# Fitting a helical minibinder to a peroxiredoxin surface

The site on this thioredoxin-dependent peroxiredoxin posed a mixed chemical problem. Aromatic and aliphatic side chains lay among acidic and polar groups, spread over a helix and several loops, so a partner had to cover the greasy parts without leaving buried polar atoms short of hydrogen bonds.

Target sequence: MLHFAVSKPAPHWEGTAVINGEFKELKLSDYKGKYLVFFFYPLDFTFVCPTEIIAFSDRVHEFQAINTEVVACSVDSQFTHLAWINTPRKQGGLGQMKIPLLSDLTHQISKDYGVYLEDQGHTLRGLFIIDGKGILRQITMNDLPVGRSVDETLRLVQAFQYTDKHGEVCPAGWKPGSDTIIPDPSGKLKYFDKTN

The starting minibinder had 83 residues and faced the site with two helices: GKEEREEAMEFLQRLYDILMRIVVALQQFRRALARLRPKSDGEDSKFLKKLIRLTEYAIDILAQFMVIVQQLYEEVEEEAERQ

Modelled complex:
Amino acid sequence: MLHFAVSKPAPHWEGTAVINGEFKELKLSDYKGKYLVFFFYPLDFTFVCPTEIIAFSDRVHEFQAINTEVVACSVDSQFTHLAWINTPRKQGGLGQMKIPLLSDLTHQISKDYGVYLEDQGHTLRGLFIIDGKGILRQITMNDLPVGRSVDETLRLVQAFQYTDKHGEVCPAGWKPGSDTIIPDPSGKLKYFDKTN
Amino acid sequence: GKEEREEAMEFLQRLYDILMRIVVALQQFRRALARLRPKSDGEDSKFLKKLIRLTEYAIDILAQFMVIVQQLYEEVEEEAERQ
């Protein structure tokens, strides 16, 4: 039974993260007032995981420019995270990171978020968009072979932020600058007249 | 001296590389153990769950050694730079 739902508070989490080469205690409530992209990846020191994490880290400034932070999490310890960050990418390491790596060594955070696979000993590729009030707005769940899109994540954050500010509805495939729907009968007619 | 510090740095690099290779192998081993684990709650499942957990702890301990080795390397490197 899942302990969360979209439009409801995200499960609390707290733990030790690696931030700028240091161990720091981090918790969900530290992100109040900002959107948070909170995502899980299977394991440190694996060939497939680094490309996705690196992409989010390299592009974190795009999220920060829209008052959004990004945190990555796996079931590895903070020492494993630090060792992986300290290992150069050419040697199979992660390299330096611009986003926190949170440790879930007890598996409790991964279980609370419904991403822990008992029969694999690690997590699914789950990504959770949490707003500034701690409300879970969007979930992406990928099976292991398929990584997540930074562009789609950014688009979704932008869309939710737009509707938060303007009360309008973003239609399917919305991108910043596209038309929206005003949520009343006259607003719907205006949108469909323009797009037809 | 200089030669002794360079030999120490090379040793620490080789030790770091060995530790990393073991960690990579243990990550593959834990995944293999998880795939072998029966879905039922039999004694084989409990045994493999325990081995997976022990493997996780081993990885953590080796990562702590990797951090220590990296710190020692940086200390020797700083001494060499102050010369």
């Amino acid at each position: 039974m899942l302990h969360f739902a979209v439009s409801k508070p995200a499960p609390h989490w707290e733990g030790t993260a690696v931030i700028n080469g240091e161990f720091k205690e981090l918790k969900l409530s530290d992100y109040k007032g900002k959107y948070l992209v909170f995502f899980f990846y299977p394991l440190d020191f694996t060939f497939v995981c680094p490309t996705e994490i690196i992409a989010f880290s390299d592009r974190v400034h795009e999220f920060q420019a829209i008052n959004t932070e990004v945190v990555a999490c796996s079931v590895d310890s903070q020492f494993t995270h630090l060792a992986w960050i300290n290992t150069p990418r050419k040697q199979g390491g992660l390299g330096q990171m611009k986003i926190p790596l949170l440790s879930d060594l007890t598996h409790q955070i991964s279980k609370d978020y419904g991403v822990y696979l008992e029969d694999q000993g690690h997590t699914l590729r789950g990504l959770f968009i949490i707003d500034g009030k701690g409300i879970l707005r969007q979930i992406t769940m990928n099976d292991l072979p398929v990584g997540r899109s930074v562009d789609e994540t950014l688009r979704l954050v932008q869309a939710f932020q737009y509707t938060d500010k303007h009360g309008e509805v973003c239609p399917a495939g919305w991108k910043p600058g596209s038309d929206t729907i005003i949520p009343d009968p006259s607003g719907k007619l205006k949108y469909f007249d323009k797009t037809n | 001296g200089k030669e002794e510090r360079e030999e120490a740095m090379e040793f620490l690099q080789r030790l770091y590389d060995i530790l990393m290779r073991i960690v990579v192998a243990l990550q593959q081993f834990r995944r293999a153990l998880a795939r072998l684990r029966p879905k039922s709650d039999g004694e084989d499942s409990k045994f493999l769950k325990k081995l997976i957990r022990l493997t996780e702890y081993a990885i953590d301990i080796l990562a702590q050694f990797m951090v220590i080795v990296q710190q020692l390397y940086e200390e020797v490197e700083e001494e060499a730079e102050r010369q």

All structures and outcomes were computed rather than measured, with each effect judged by comparing predicted interfaces. Each trial was built on the current lead and compared with it.

## Trial 1: Gln13 to Glu, Ala34 to Phe, Gln70 to His

These substitutions gave a predicted gain and were carried forward. On binder helix 1, Ala34 had reached only target Gln120, whereas the phenylalanine lay along the loop from Asp119 to Gly121. On helix 2, His70 rested against target Asn86, which the glutamine had only grazed. Position 13 made no lasting contact either way. The added coverage probably outweighed the loss of hydrogen bonds to target His107 and of binder Arg30's contact with target Leu43.

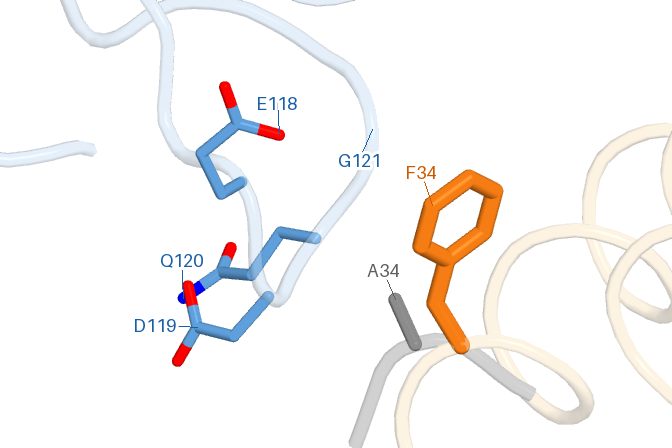
Ala34 to Phe beside target Glu118 to Gly121, with the old side chain gray, the new one orange and target residues blue. Only one of the repeated predictions is pictured each time, with dashes for its possible hydrogen bonds; some don't hold up in repeat predictions, and the text doesn't count them.

## Trial 2: Met20 to Ala, Val24 to Leu, Gln27 to Asp

Computed binding went down sharply, and the variant could not be placed reliably. In the current lead, binder Met20 and Val24 covered target Phe45, while Gln27 hydrogen-bonded to the target's Asp44 backbone and to Asp76. Alanine would remove hydrophobic cover, and aspartate would replace a hydrogen-bond donor with a negative charge next to an acid. Either might have upset the interface.

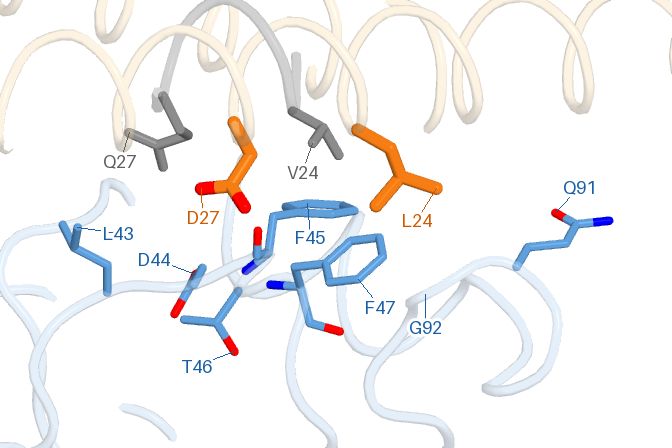
Gln27 to Asp and Val24 to Leu, with target residues including Leu43 to Phe47.

## Trial 3: Gln27 to Leu, Phe34 to Ile, Arg37 to Leu

The result was a large predicted loss. Binder Leu27 leaned on target Phe45 but could not reproduce the glutamine's hydrogen bonds, and binder Arg31 left target Leu43. Ile34 kept the phenylalanine's loop partners, and Leu37 gave up only a marginal contact with target Glu118. The missing polar bonds at position 27 therefore seemed the likeliest cause.

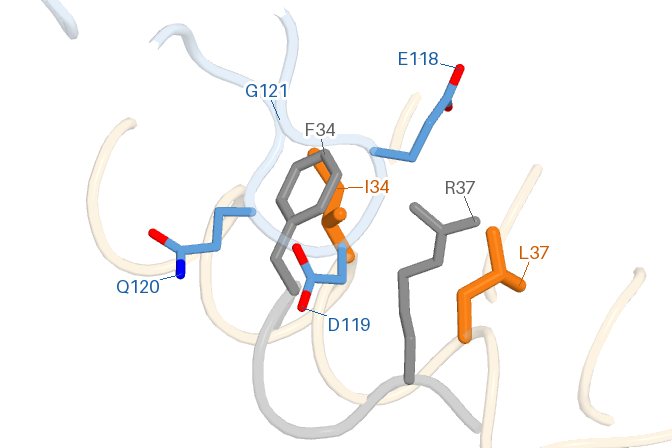
Phe34 to Ile and Arg37 to Leu beside target Glu118 to Gly121.

## Trial 4: Gln27 to Lys, Arg31 to Met, Ala63 to His

This combination was predicted to impair binding severely, and it left no dependable pose to inspect. Binder Ala63 had sat against target Phe79 and Thr80, where an imidazole ring may not have had room. Lys27 could in principle still donate hydrogen bonds, and Met31 could still cover target Leu43, so crowding at 63 was a reasonable but unproven explanation.

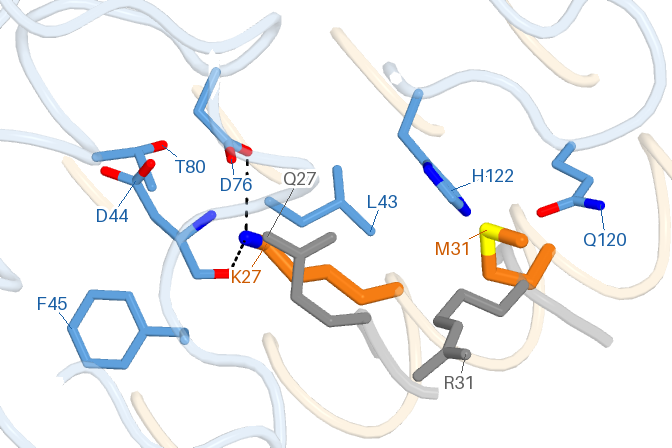
Gln27 to Lys and Arg31 to Met, with target residues including Leu43, Asp44 and Asp76.

## Trial 5: Arg30 to Thr, Phe34 to Asp, His70 to Tyr

Together these were predicted to be deleterious. Binder Thr30 lost the arginine's hydrogen bond to the backbone of target Gly121. Asp34 touched only that glycine, shrinking the covered surface and bringing a carboxylate toward an already acidic loop. Tyr70 stayed on target Asn86. Contacts gained with target His107 and Ser77 apparently did not compensate.

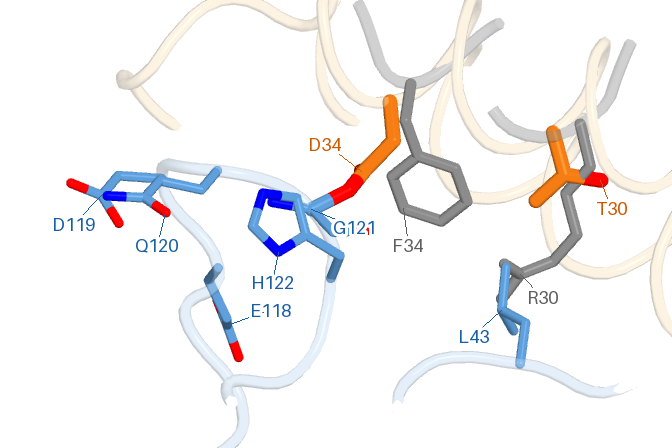
Phe34 to Asp and Arg30 to Thr, with target Leu43 and Glu118 to His122.

## Trial 6: Gln28 to Leu, Phe34 to Tyr, Met66 to Asn

Computed binding fell. Binder Met66 had spanned target Phe45 and Ala83, but the shorter, polar asparagine scarcely reached the alanine. Tyr34 kept target Gln120 and Gly121 while losing Asp119, and Leu28 dropped a faint contact with target Thr46. Uncovering Phe45 plausibly mattered, although the tyrosine could have contributed.

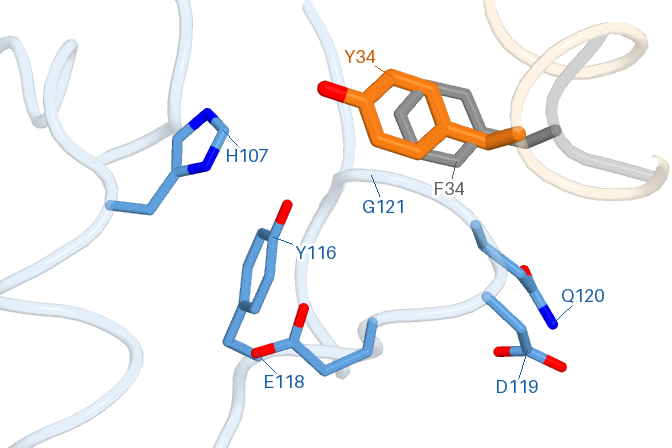
Phe34 to Tyr, with target His107, Tyr116 and Glu118 to Gly121.

## Trial 7: Val24 to Glu, Ala63 to Ser, Met66 to Gln

These polar replacements produced a predicted loss. Binder Gln66 retained target Ala83 but left Phe45, while Glu24 put a charged side chain against that same ring and lost target Phe47. Ser63 preserved the alanine's packing and added a hydrogen bond to target Thr80. The cost most likely came from making the surroundings of Phe45 less hydrophobic.

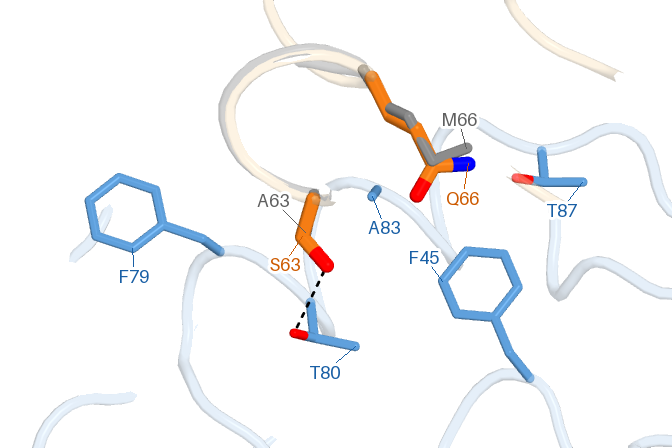
Ala63 to Ser and Met66 to Gln, with target Phe45, Phe79, Thr80, Ala83 and Thr87.

## Trial 8: Tyr16 to Ala, Arg31 to Glu, Ala63 to Ser

The set was predicted to be neutral and was not kept. Binder Ala16 surrendered the tyrosine's hydrogen bonds to target Thr87 and the Ala83 backbone. Glu31 still lay against target Leu43, Ser63 again bonded to target Thr80, and new packing appeared at target Gln91 and Phe47. Either the tyrosine's bonds were worth little or these additions offset them.

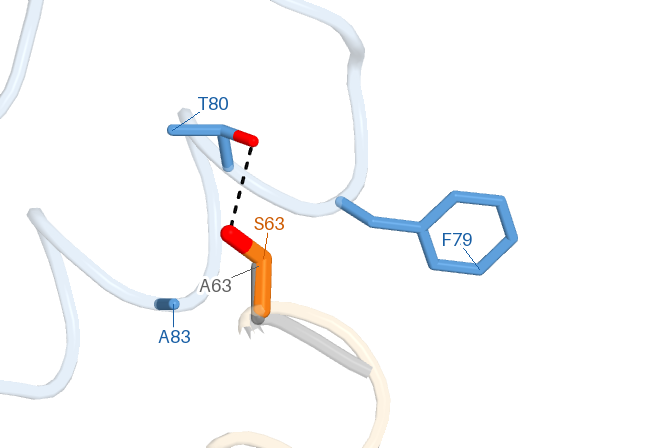
Ala63 to Ser beside target Phe79, Thr80 and Ala83.

## Trial 9: Val23 to Trp, Gln27 to Ser, Arg30 to His, Met66 to Val

A steep predicted loss followed, with no trustworthy arrangement of the complex. Binder Val23 and Met66 had both touched target Phe45, so tryptophan may have overfilled one space while valine underfilled the other. Ser27 and His30 were also probably too short to reproduce the hydrogen bonds of the residues they replaced. These effects could not be separated.

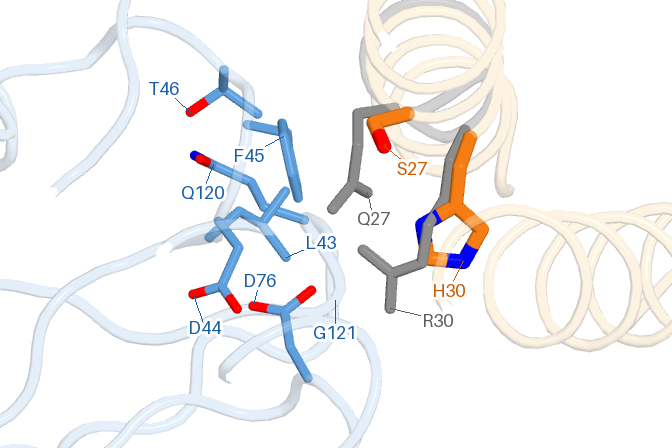
Gln27 to Ser and Arg30 to His, laid onto the earlier design's pose, with target residues including Asp44, Asp76 and Gly121.

## Trial 10: Tyr16 to His, Gln64 to Lys, Val67 to Ile

This variant was predicted to improve binding and became the current lead. Binder Ile67, one carbon larger than valine, kept target Leu82 and Ala83 and also reached Phe79. Lys64 lay on Phe79 as the glutamine had, and His16 stayed against target Thr87 without the tyrosine's hydrogen bonds. Fuller hydrophobic packing on the target helix was the simplest reading, though Ile67 was not tested alone.

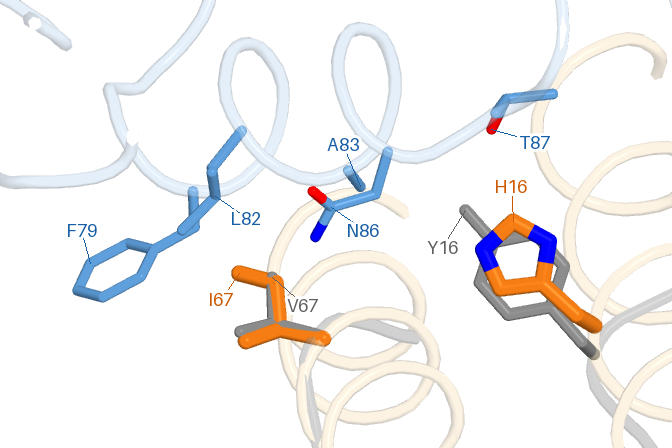
Val67 to Ile and Tyr16 to His, with target Phe79, Leu82, Ala83, Asn86 and Thr87.

## Trial 11: Gln27 to Lys, Lys64 to Met, His70 to Phe

Computed binding hardly moved, so the current lead stood. Binder Lys27 kept the hydrogen bond to the backbone of target Asp44 and formed a salt bridge with Asp76, suggesting that another long donor could stand in for glutamine. Met64 and Phe70 retained target Phe79 and Asn86, respectively. Tolerance of lysine here pointed toward His63 or Met31 as the trouble in trial 4.

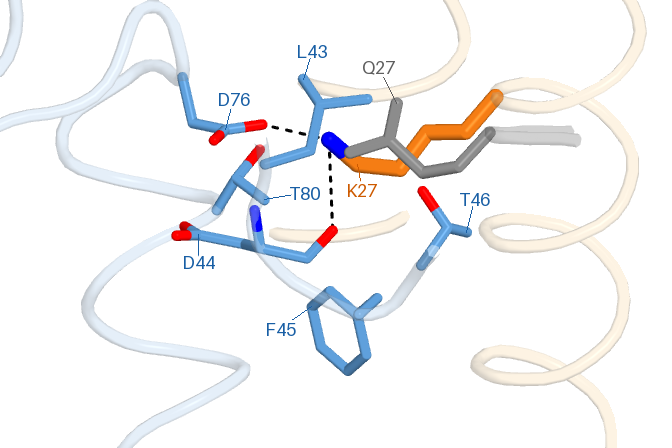
Gln27 to Lys, with target Leu43 to Thr46, Asp76 and Thr80.

## Trial 12: His16 to Phe, Val24 to Ile, Tyr57 to Phe, Glu75 to Arg

There was no appreciable predicted change, and the variant was set aside. Binder Phe16 touched target Asn86 as well as Thr87, and Ile24 covered target Phe45 and Phe47 just as valine had, consistent with a conservative hydrophobic exchange. Binder positions 57 and 75 had no persistent target partner before or after.

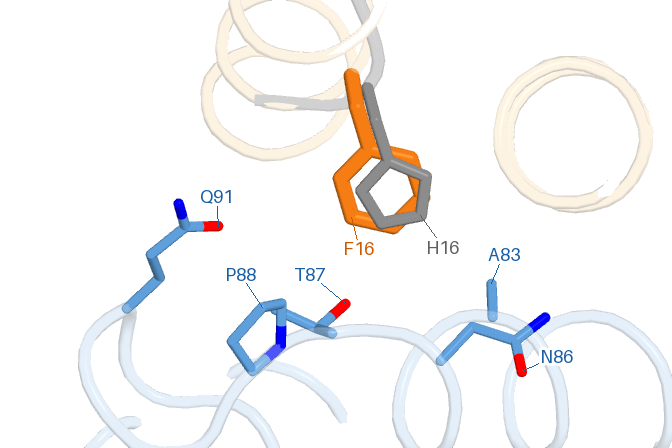
His16 to Phe, with target Ala83, Asn86, Thr87, Pro88 and Gln91.

## Trial 13: His16 to Phe, Arg37 to Gly, Ile59 to Val, Asp60 to Glu

These substitutions left computed binding about level and were not retained. Binder Phe16 again added target Asn86, while Glu60 exchanged a hydrogen bond to target Ser77 for packing against Ser77 and Phe79. Binder Arg37 and Ile59 had only brushed the target, which may explain why shortening them was tolerated.

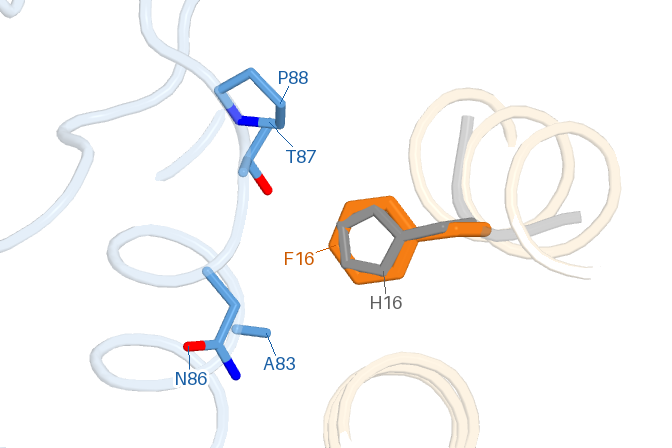
His16 to Phe beside target Ala83 and Asn86 to Pro88.

## Trial 14: Asp17 to Ile, Arg35 to Ser, Pro38 to Glu, Glu75 to Arg

Computed binding went up, and all four substitutions entered the current lead. Binder Ile17 reached target Gln91, where aspartate had made no stable contact. Farther along helix 1, Ser35 formed a backbone-to-backbone hydrogen bond with target Asp119, and Glu38 packed against that residue. Removing proline may have let the backbone settle closer, since charge alone would not favor this pairing. Binder His16 also gained a hydrogen bond to target Thr87, while Arg75 remained without a partner.

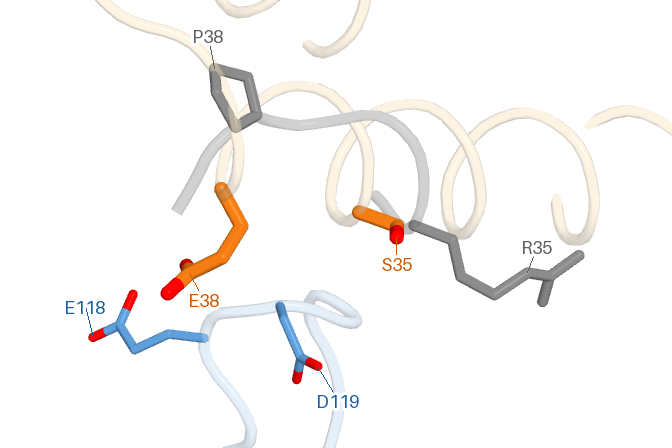
Arg35 to Ser and Pro38 to Glu beside target Glu118 and Asp119.

## Trial 15: Glu13 to His, Met20 to Leu, Val23 to Met, Met66 to Gln

The combination was predicted to impair binding. Binder Leu20 and Met23 both stayed on target Phe45, with the leucine also reaching Thr87 and Gln91, and His13 merely skimmed Gln91. Binder Gln66, however, lost Phe45, just as in trial 7. That recurrence implicated the loss of methionine, although His16 also switched its hydrogen bond from target Thr87 to Gln91.

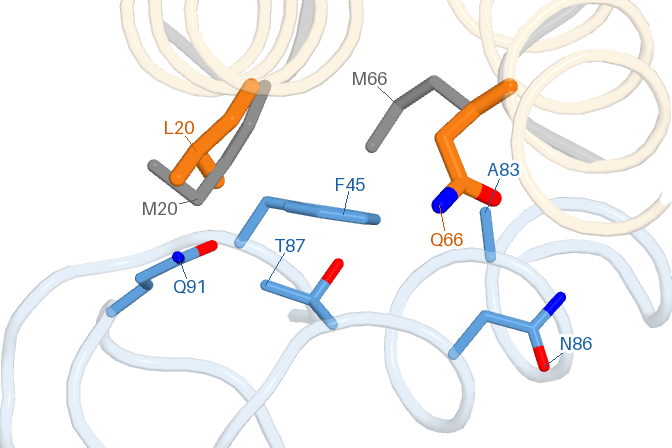
Met20 to Leu and Met66 to Gln, with target residues including Phe45, Ala83 and Gln91.

## Trial 16: Glu13 to Lys, Phe34 to Tyr, Ala63 to Leu, Lys64 to Gln

The predicted loss was large, and no credible binding geometry emerged. As in trial 4, a bulky side chain replaced binder Ala63 against target Phe79 and Thr80, where it may have held the helices apart. Tyr34 had accompanied a smaller loss, and Gln64 had been present in earlier leads, leaving Leu63 the main suspect.

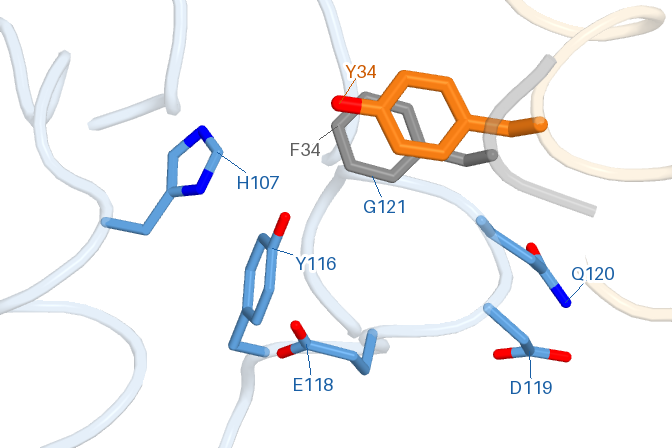
Phe34 to Tyr, with target residues including Asp119, Gln120 and Gly121.

## Trial 17: Glu13 to Phe, His16 to Tyr, Glu38 to Asp, Ile67 to Pro

This set was predicted to be strongly deleterious. Binder Pro67 lost all of the isoleucine's packing on target Phe79, Leu82 and Ala83 and, lacking a backbone NH, probably disturbed helix 2. Asp38 placed its charge close to the like charge of target Asp119, and binder Arg31 lost its hydrogen bond to target His122. Tyr16 recovered its original bonds and Phe13 grazed target Gln91, but neither rescued the variant.

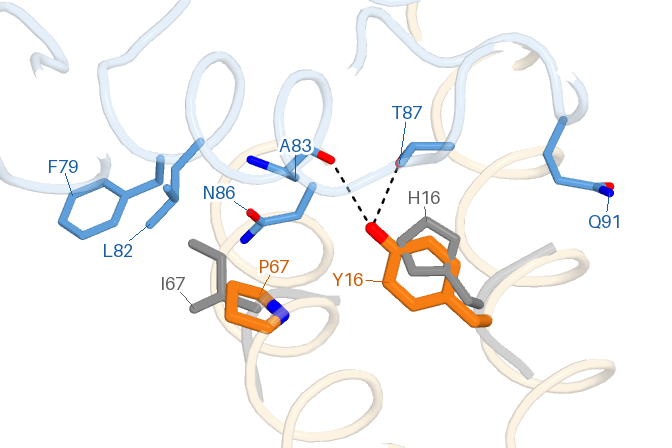
His16 to Tyr and Ile67 to Pro, with target residues including Phe79, Leu82, Ala83 and Thr87.

## Trial 18: Val24 to Ile, Lys64 to Met, His70 to Phe

The predicted effect was neutral, leaving the current lead in place. Binder Ile24, Met64 and Phe70 kept their predecessors' partners, target Phe45, Phe79 and Asn86, respectively, and Arg31 added a hydrogen bond to target Gln120. Extra hydrophobicity at these established contacts seemed to offer little.

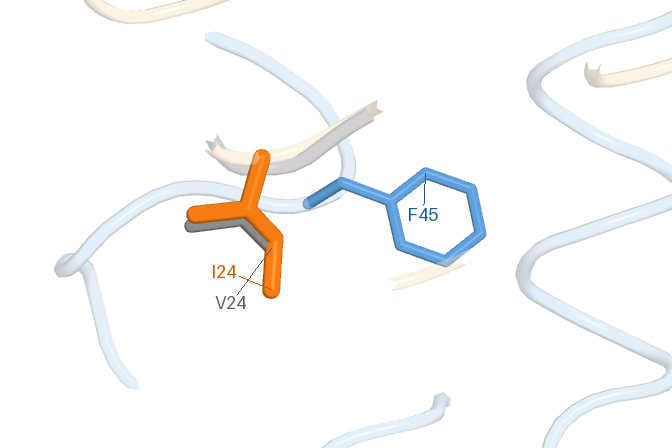
Val24 to Ile beside target Phe45.

## The resulting design and what the site favors

The best design came from trial 14: GKEEREEAMEFLERLHIILMRIVVALQQFRRALFSLREKSDGEDSKFLKKLIRLTEYAIDILAKFMIIVHQLYERVEEEAERQ

It combined the substitutions of trials 1, 10 and 14, had a confidently modelled interface, and showed a large predicted gain over the start.

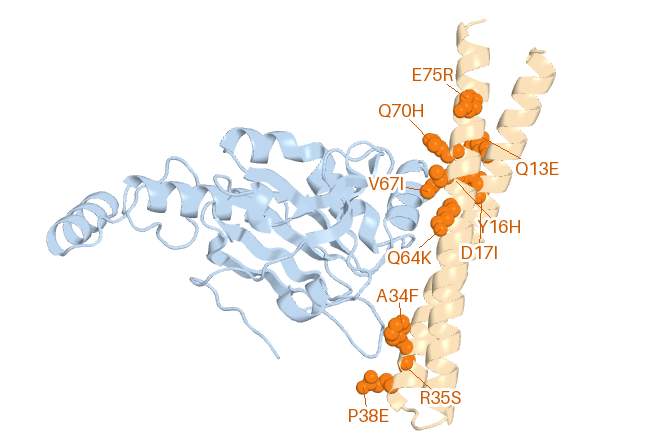
The final complex, with the target pale blue, the binder pale orange and side chains that differ from the start as orange spheres.

Because substitutions always came in groups, the preferences of single positions remain inferences. The predictions favored hydrophobic cover for target Phe45 from binder Met20, Val23, Val24 and Met66, and every variant that replaced Met66 fared worse. Next to this patch, they favored a long hydrogen-bond donor at binder position 27, glutamine or lysine, facing target Asp44 and Asp76.

Against the target helix, the preferred arrangement was a small residue at binder position 63, alanine or serine, with isoleucine at 67. Along the target loop from Asp119 to Gly121, it was binder Phe34 together with Ser35 and Glu38, while Ile17 extended the interface to target Gln91. Binder positions 16, 64 and 70 accepted several chemistries.

The predictions argued against polar replacements around target Phe45, short or non-donor side chains at binder position 27, bulk at 63, aspartate facing the acidic loop, and proline at 67.